User: The target is Bombus phosphopantothenoylcysteine decarboxylase isoform X2.

Target sequence: MSSTSRKKILIGCTGSVATIKLPQLVEKLWQNNLDVRVVVTEKAKHFLKEAELPPGIQVLSDTVEWAAWQDRGDPVLHIDLVKWADLFLIAPLDANTLGKIASGICDNILTCVARAWDPLKPLIFCPAMNTKMWEHPVTAPQLTGFKIGQFFIIELISKVAVMGKVL

Starting binder: EGVSAFAVTFTSENGDFVFAIFLVGYSNDEDDEDDEEEDLEKALGNFDEKDREAILSVLEEVAEEWLELFDELDQ

Modelled complex:
Amino acid sequence: MSSTSRKKILIGCTGSVATIKLPQLVEKLWQNNLDVRVVVTEKAKHFLKEAELPPGIQVLSDTVEWAAWQDRGDPVLHIDLVKWADLFLIAPLDANTLGKIASGICDNILTCVARAWDPLKPLIFCPAMNTKMWEHPVTAPQLTGFKIGQFFIIELISKVAVMGKVL
Amino acid sequence: EGVSAFAVTFTSENGDFVFAIFLVGYSNDEDDEDDEEEDLEKALGNFDEKDREAILSVLEEVAEEWLELFDELDQ
């Protein structure tokens, strides 16, 4: 095929109500000539309306990875995804999965991708949670611990009061 | 070292929900203390300018849609 090479975006989505809007995110990226694949946690399945995704978008879950792993020689799906992707975008990232990734737990396809992610490739993650969870003392260390050697600038912006100050 | 990071945080109007965008990338440049705009470009340096603009524009648009969703949940 003599088509333009498309950059490959792997989207991980988790069990947040924000996942209801994931199809809009995927559609916009796809319309911008970007290849998209989606990995979901089991909780994310409850919010994701797969019928709203553009045709041909692959959605992968633990059920798919488990079914593909029949033998020790079978492909390791999360490693193939890491090799495929140019960008890992975790949107939304719920508090539960943030905690798993920050501690190195990789008990599902999304967290295994995160654990094996190439540190030389870009990673975007979009925490979305209730403010009380965000303000819990564990949150800042978990964001810092997400990647050793990462530097964070964390700024609180209200939709109305600070849109012109910090952005 | 050569790790670059950028973060933007949004709070819903009612204050009940937080959404944030963290961009983490690796850069070999020594001028990491420049403007935040340059840091974003370096973090996505494996993408050309057209693709970087598309990704960032989409994320900004989606952030507004997600904030509207959170505001609707706060009724």
């Amino acid at each position: 095929m003599s088509s333009t090479s498309r950059k490959k975006i792997l989207i991980g989505c988790t069990g947040s109500v924000a996942t209801i809007k994931l199809p809009q995110l995927v559609e916009k990226l796809w319309q911008n000539n970007l290849d998209v694949r989606v990995v979901v946690t089991e909780k994310a399945k409850h919010f994701l309306k797969e019928a709203e995704l553009p045709p041909g978008i692959q959605v992968l879950s633990d059920t798919v990875e488990w079914a593909a792993w029949q033998d020790r020689g079978d492909p390791v799906l999360h490693i193939d995804l890491v090799k495929w992707a140019d960008l890992f975008l975790i949107a939304p990232l719920d508090a539960n999965t943030l905690g798993k990734i920050a501690s190195g737990i990789c008990d599902n396809i999304l967290t295994c991708v995160a654990r094996a992610w190439d540190p030389l490739k870009p990673l975007i993650f979009c925490p979305a949670m209730n403010t009380k969870m965000w303000e819990h003392p564990v949150t800042a260390p978990q964001l810092t611990g997400f990647k050793i050697g990462q530097f964070f600038i964390i700024e609180l912006i209200s939709k109305v009061a600070v849109m012109g100050k910090v952005l | 070292e050569g790790v670059s990071a950028f973060a933007v945080t949004f709070t819903s109007e009612n204050g009940d929900f937080v959404f944030a965008i963290f961009l983490v990338g690796y850069s070999n440049d020594e001028d990491d203390e420049d403007d935040e705009e340059e840091d974003l470009e370096k973090a996505l340096g494996n993408f050309d300018e057209k693709d970087r603009e598309a990704i960032l524009s989409v994320l900004e648009e989606v952030a507004e849609e997600w904030l509207e969703l959170f505001d609707e949940l706060d009724q």

Expert: All structures and binding effects here are computed and would need experimental confirmation.

User: What happens to affinity when E64Q+W66S is introduced into the binder's second helix? W66 packs against target A18, K21, A91 and P92, while E64 has no steady contact.

Expert: Predicted affinity rises, making this variant the incumbent. S66 keeps only target A18. The pose shifts, bringing binder F19 against target A18 and A128, and binder I55 against target L34, while a salt bridge to target K28 is lost. Removing the bulky ring may let the binder settle better, though neither change is tested alone.

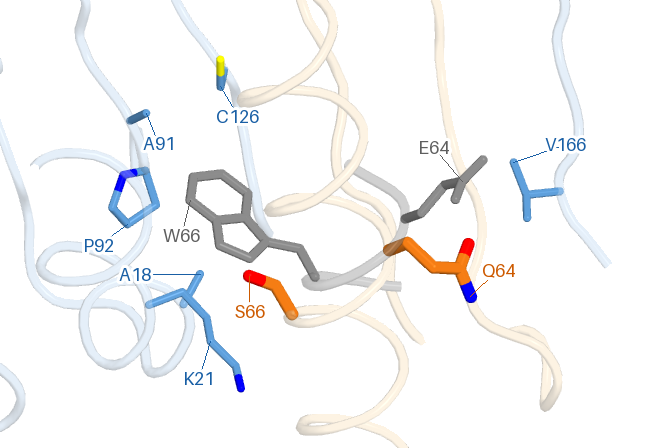
Binder changes E64Q+W66S, with old side chains gray, new ones orange and target residues, including A18, K21, A91 and P92, blue. The close-ups each come from a single predicted structure, whose polar contacts are dashed; the text counts only contacts that most of the models share.

User: Should E13Q+L73I bind worse than the incumbent? Loop residue E13 has no stable partner, and L73, in the second helix, touches target V17.

Expert: No, it should bind about the same, so the incumbent stays. I73 still meets target V17, which apparently accepts either aliphatic side chain, and Q13 remains unengaged.

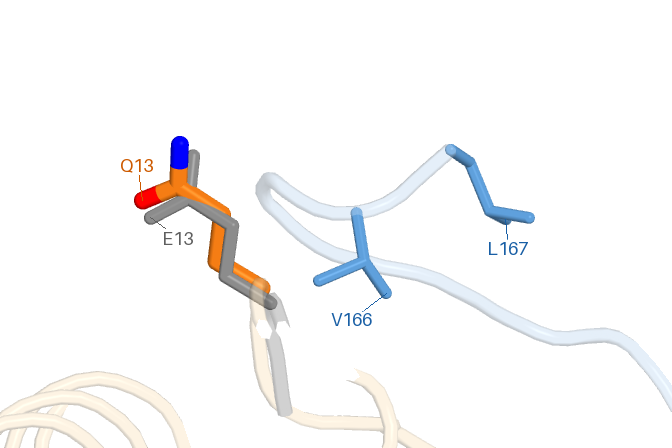
Binder change E13Q, with target V166 and L167.

User: What does T9V+F17Y+F19M do to affinity? On the first strand, T9 grazes target W134. On the second, F17 contacts target A128 through T131, and F19 touches target A18, C126 and A128.

Expert: It lowers predicted affinity. V9 packs against target W134 and Y17 adds a hydrogen bond to target S16, but M19 retains only target A128. Losing the ring that spans those small residues may outweigh the gains.

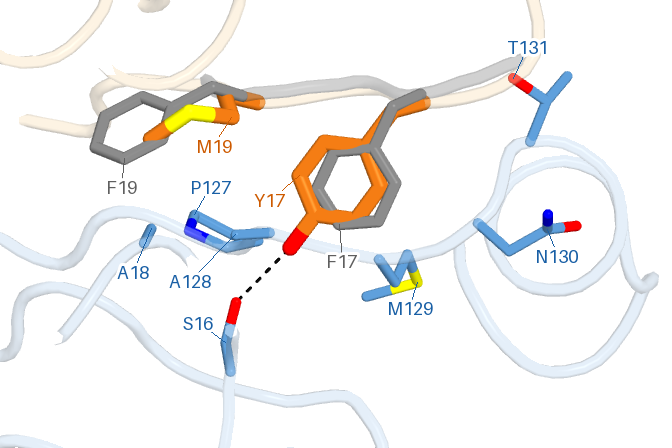
Binder changes F17Y+F19M, with target S16, A18 and P127 through T131.

User: Assess whether G2K+A5L damages binding. Neither first-strand residue has a steady target contact.

Expert: It doesn't; predicted binding improves, and this becomes the incumbent. L5 reaches target I154, while K2 finds no partner. The added hydrophobic contact may help, but its effect cannot be separated from that of G2K.

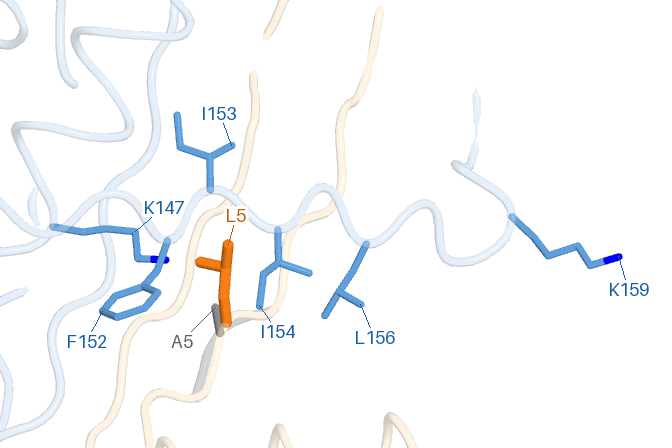
Binder change A5L, with target residues including I153, I154 and L156.

User: Tell me whether A7G+F22S+E65V affects binding. First-strand A7 brushes target L156, and second-strand F22 nestles against target F125, P127, W134 and L143. Helical E65 touches target K21 and hydrogen-bonds to target Q24.

Expert: It seems to: predicted binding weakens greatly. S22 keeps its backbone hydrogen bond and packing with target F125 but loses the rest of that patch. V65 loses the bond to target Q24, and the pose shifts. Uncovering the hydrophobic patch is the likeliest cause.

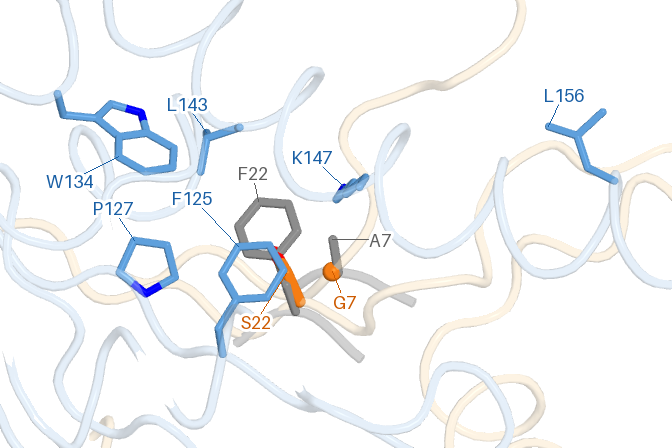
Binder changes A7G+F22S, with target residues including F125, P127, W134, L143 and L156.

User: Is it correct that Y26T+L67V outperforms the incumbent? Second-strand Y26 rests against target P119, L120 and I148, and helical L67 has no lasting contact.

Expert: Incorrect; predicted performance is on par, so the incumbent stays. Neither new residue steadily touches the target. The tyrosine's packing may be dispensable, or offset by new contacts elsewhere, such as binder V3 with target F151.

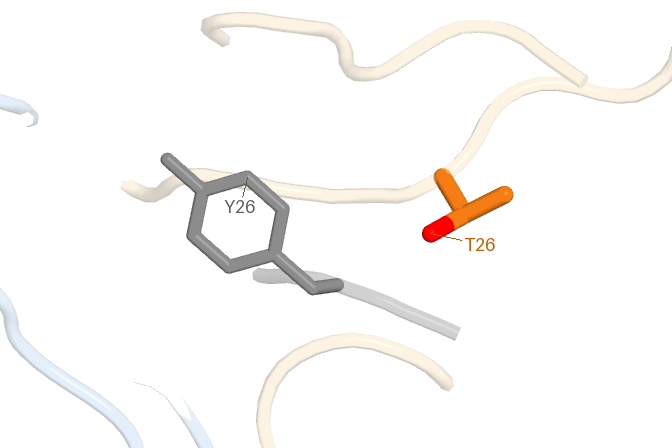
Binder change Y26T, with the old binder laid onto the new pose and no target residue near enough to draw.

User: What happens to affinity with S12M+G15H+E36S? Loop residue G15 hydrogen-bonds through its backbone to target T131. S12 in the loop and E36 in the first helix have no steady partners.

Expert: Predicted affinity falls. H15 keeps the backbone bond, M12 and S36 stay unengaged, and the pose shifts. The contacts don't explain the loss, though glycine may permit a turn that histidine strains.

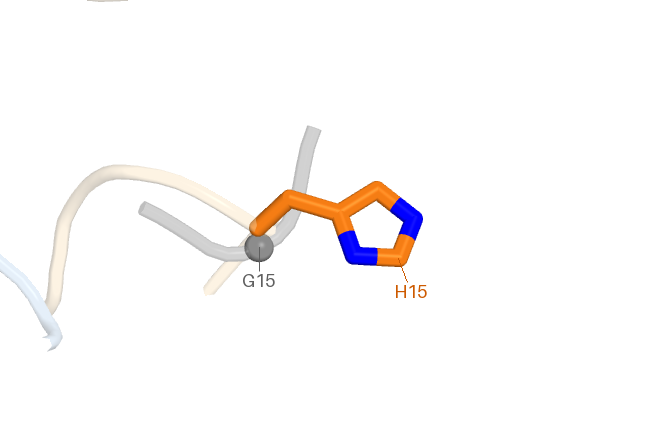
Binder change G15H, with no target residue close enough to show.

User: Should L5M+Y26T bind worse than the incumbent? On the strands, L5 touches target I154, and Y26 touches target P119, L120 and I148.

Expert: No, it is expected to bind similarly, and it is not kept. M5 moves to target I153 and L156, while T26 hydrogen-bonds to the backbone of target P119. Both positions seem able to trade contacts at little cost.

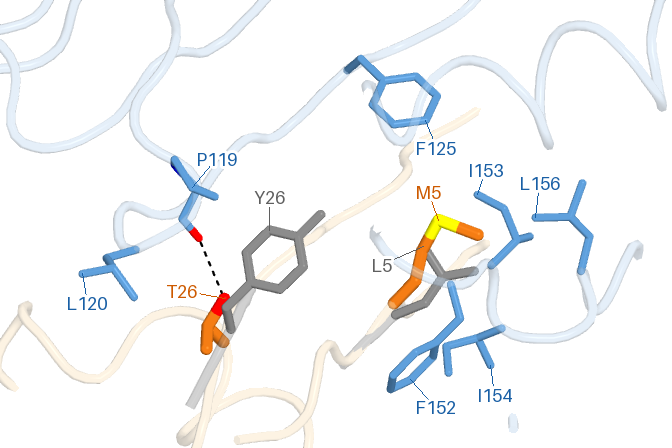
Binder changes L5M+Y26T, with target residues including P119, L120, I153, I154 and L156.

User: What does A7G+F17Y do to affinity? A7 skims target L156, while F17 lies against target A128, M129 and N130, its backbone bonded to target T131.

Expert: Nothing meaningful in the prediction, so the incumbent stands. G7 loses its contact, and Y17 keeps target N130 and the backbone bond. Tolerance of tyrosine here strengthens the suspicion that F19M drives the loss in T9V+F17Y+F19M.

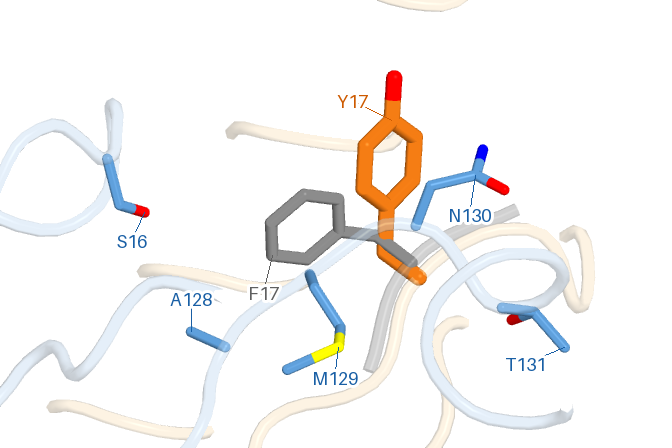
Binder change F17Y, with target S16 and A128 through T131.

User: Assess whether V18E+F22T damages binding. Second-strand V18 pairs with the backbone of target M129 and touches target T131 and W134. F22 covers target F125, P127, W134 and L143.

Expert: It does; modelled binding suffers. E18 preserves its contacts and adds a hydrogen bond to target T131, but T22 holds only target F125. Backbone pairing survives, so lost hydrophobic packing is again the likely reason, although a charge beside target W134 could also cost something.

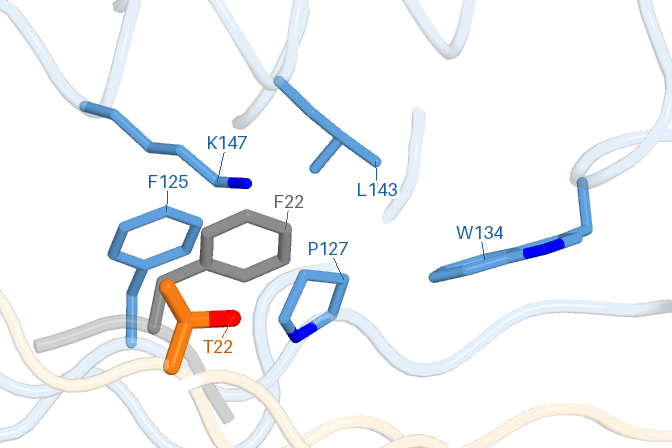
Binder change F22T, with target F125, P127, W134, L143 and K147.

User: Tell me whether V24D+D51V affects binding. Second-strand V24 pairs with the backbone of target L123 and touches target F125. D51, in the second helix, touches target L34.

Expert: It seems to: predicted binding weakens. V51 still meets target L34. D24 keeps the pairing but trades target F125 for a salt bridge with target K147, which may not repay the cost of stripping water from a carboxylate. D51V could contribute too.

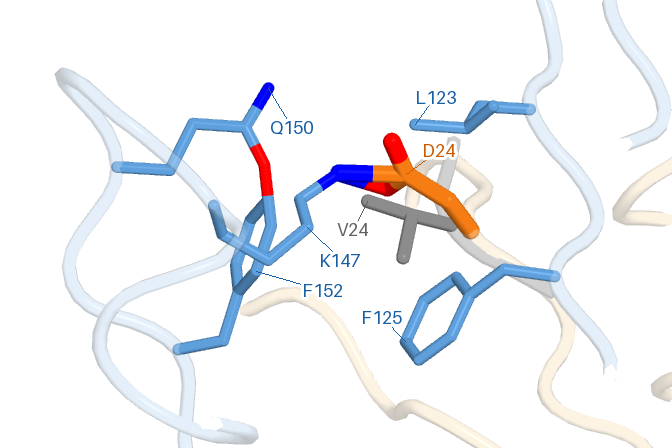
Binder change V24D, with target residues including L123, F125 and K147.

User: Is it correct that L23I+F47L outperforms the incumbent? Second-strand L23 touches target I124, and loop residue F47 lies against target K7, D86 and L87.

Expert: Incorrect; the predictions are on par, and the incumbent remains. I23 keeps target I124, while L47 keeps only target K7. Gains elsewhere, including a salt bridge from binder E65 to target K28, may balance the lost packing.

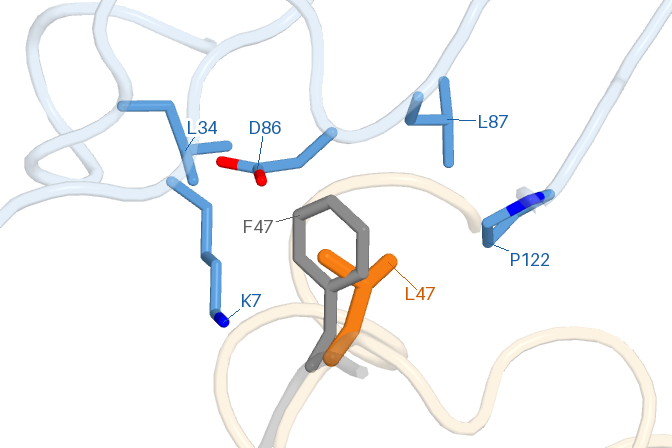
Binder change F47L, with target K7, L34, D86, L87 and P122.

User: What happens to affinity with F17Q+F22M? F17 contacts target A128 through T131, and F22 covers target F125, P127, W134 and L143.

Expert: Computed affinity holds steady, leaving the incumbent in place. Q17 retains just its backbone bond to target T131, suggesting that this ring is optional. M22 reaches the whole patch, so a sizeable hydrophobic side chain seems sufficient without being aromatic.

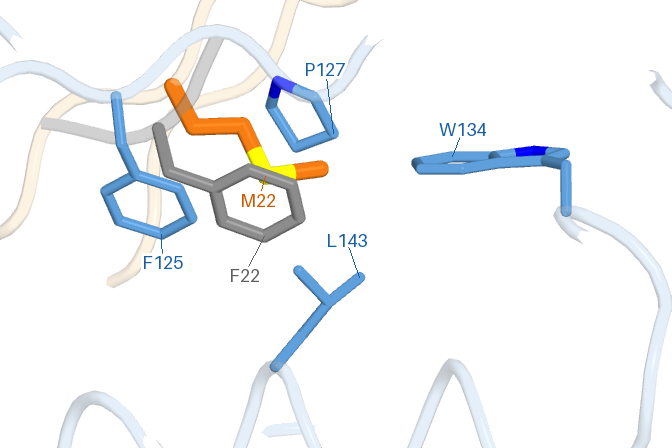
Binder change F22M, with target F125, P127, W134 and L143.

User: Should Y26W+L59R bind worse than the incumbent? Y26 meets target P119, L120 and I148, while L59, in the second helix, sits against target L25, L89 and I124.

Expert: Yes, it is predicted to bind far worse. No reliable pose emerges, so the new contacts are unknown. Forcing a charged arginine among aliphatic residues is the likeliest problem, though tryptophan's bulk may also interfere.

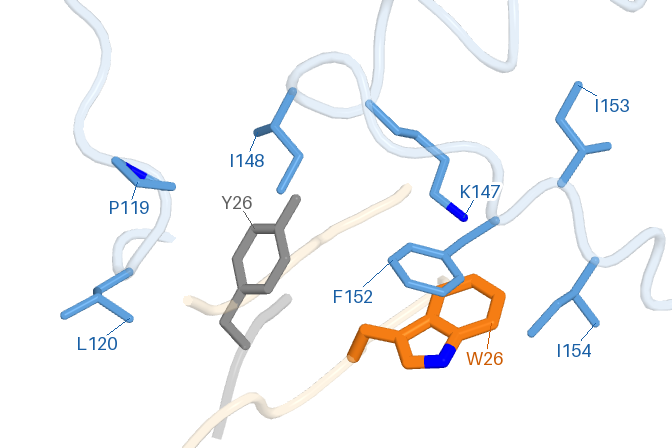
Binder change Y26W, laid onto the earlier design's pose, with target residues including P119, L120 and I148.

User: What does A54V+E61P do to affinity? In the second helix, A54 touches target N32, and E61 forms a salt bridge with target K28.

Expert: Nothing meaningful; predicted affinity is level, and the incumbent stays. V54 keeps target N32, while P61 only grazes target K28. The bridge appears dispensable, and proline seems tolerated despite its tendency to disrupt helices.

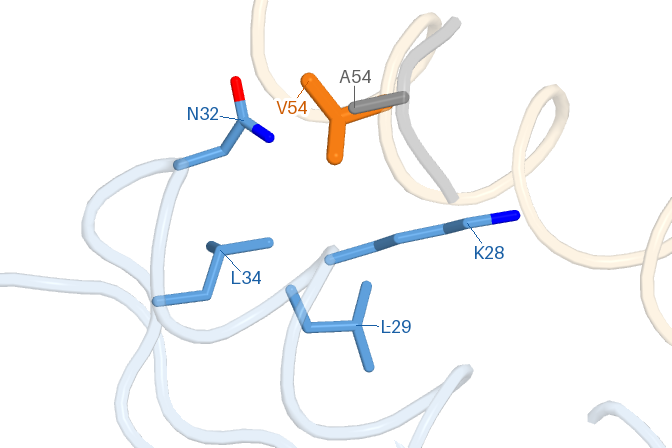
Binder change A54V, with target K28, L29, N32 and L34.

User: Assess whether F22I+N46E+L69Y damages binding. F22 covers target F125, P127, W134 and L143, the loop backbone at N46 bonds to target K7, and helical L69 touches target V17, I20 and K21.

Expert: It doesn't; predicted binding is stable, and the incumbent is retained. E46 and Y69 preserve those contacts, and I22 loses only target W134. Isoleucine probably covers enough of the patch, unlike serine or threonine.

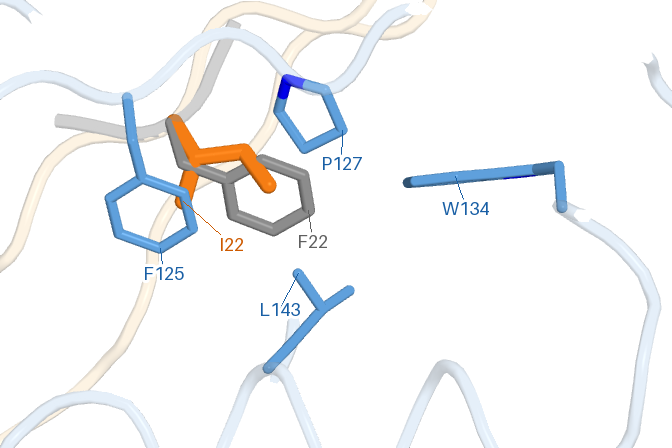
Binder change F22I, with target F125, P127, W134 and L143.

User: Tell me whether E1G+L5Q+V58I affects binding. Terminal E1 brushes target L120, L5 touches target I154, and second-helix V58 meets target L25 and K28.

Expert: It seems to: predicted binding improves, giving a new incumbent. G1 has no steady contact, Q5 lightly touches target K147 and F151, and I58 adds target L29. Fuller helix packing may explain the gain, though no change is isolated. Position 5 evidently need not be hydrophobic.

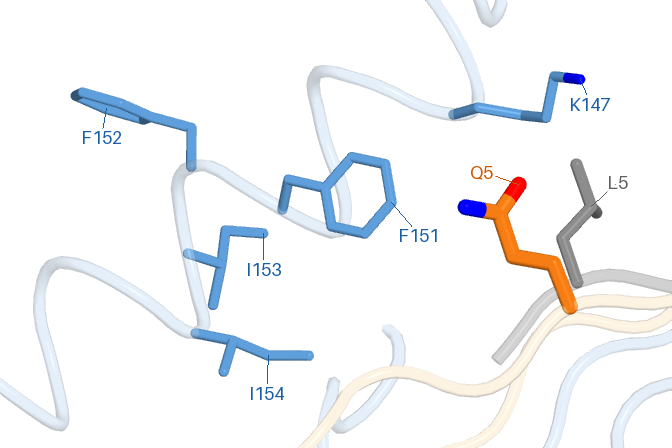
Binder change L5Q, with target K147 and F151 through I154.

User: Is it correct that A7G+V8L+T9V outperforms the incumbent? Of these first-strand residues, only T9 now touches the target, faintly, at W134.

Expert: Incorrect; predicted binding is on par, so it is not adopted. G7 and V9 pair with the backbones of target I157 and K159, respectively, while L8 touches target K159 and V9 packs against target W134. Lost helix packing at target L25 and K28 may cancel these gains.

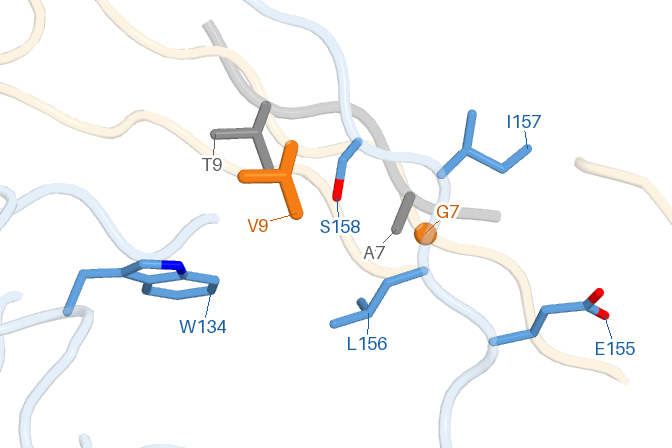
Binder changes A7G+T9V, with target W134 and E155 through S158.

User: Which design is best overall?

Expert: The incumbent, carrying E1G+G2K+A5Q+V58I+E64Q+W66S, is predicted to bind far better than the start, with a confidently modelled interface.

Final binder: GKVSQFAVTFTSENGDFVFAIFLVGYSNDEDDEDDEEEDLEKALGNFDEKDREAILSILEEVAQESLELFDELDQ

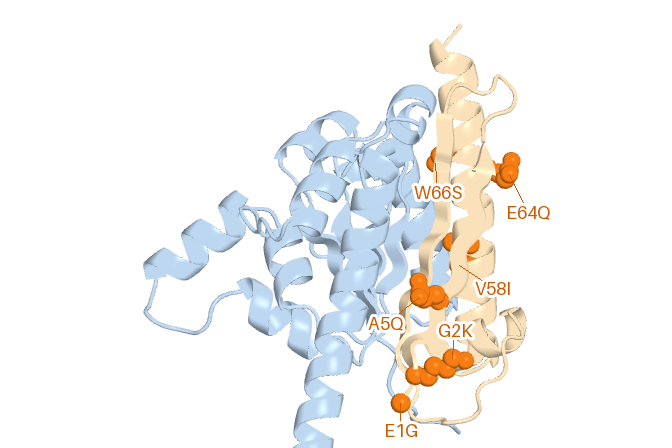
The final complex, with the target pale blue, the binder pale orange and side chains that differ from the start as orange spheres.

User: What does this target want from a binder?

Expert: The predictions favor a strand that pairs with the target backbone from L123 to M129, supported by hydrophobic side chains. Binder position 22 suits phenylalanine, methionine or isoleucine against the patch around target F125. Keeping binder V18, F19, V24 and the loop's G15 also looks favorable, although grouped changes make each assignment an inference.

On the binder's second helix, the predictions favor aliphatic I58 and L59 against target L25, L29, L89 and I124, and probably a small residue at position 66. Binder positions 5, 17, 26 and 47 accept some variety.

They disfavor small polar residues at binder position 22 and charges at 24 or 59, and possibly 18. In these models, an added hydrogen bond or salt bridge does not rescue a variant that gives up hydrophobic packing along the paired stretch of the strand.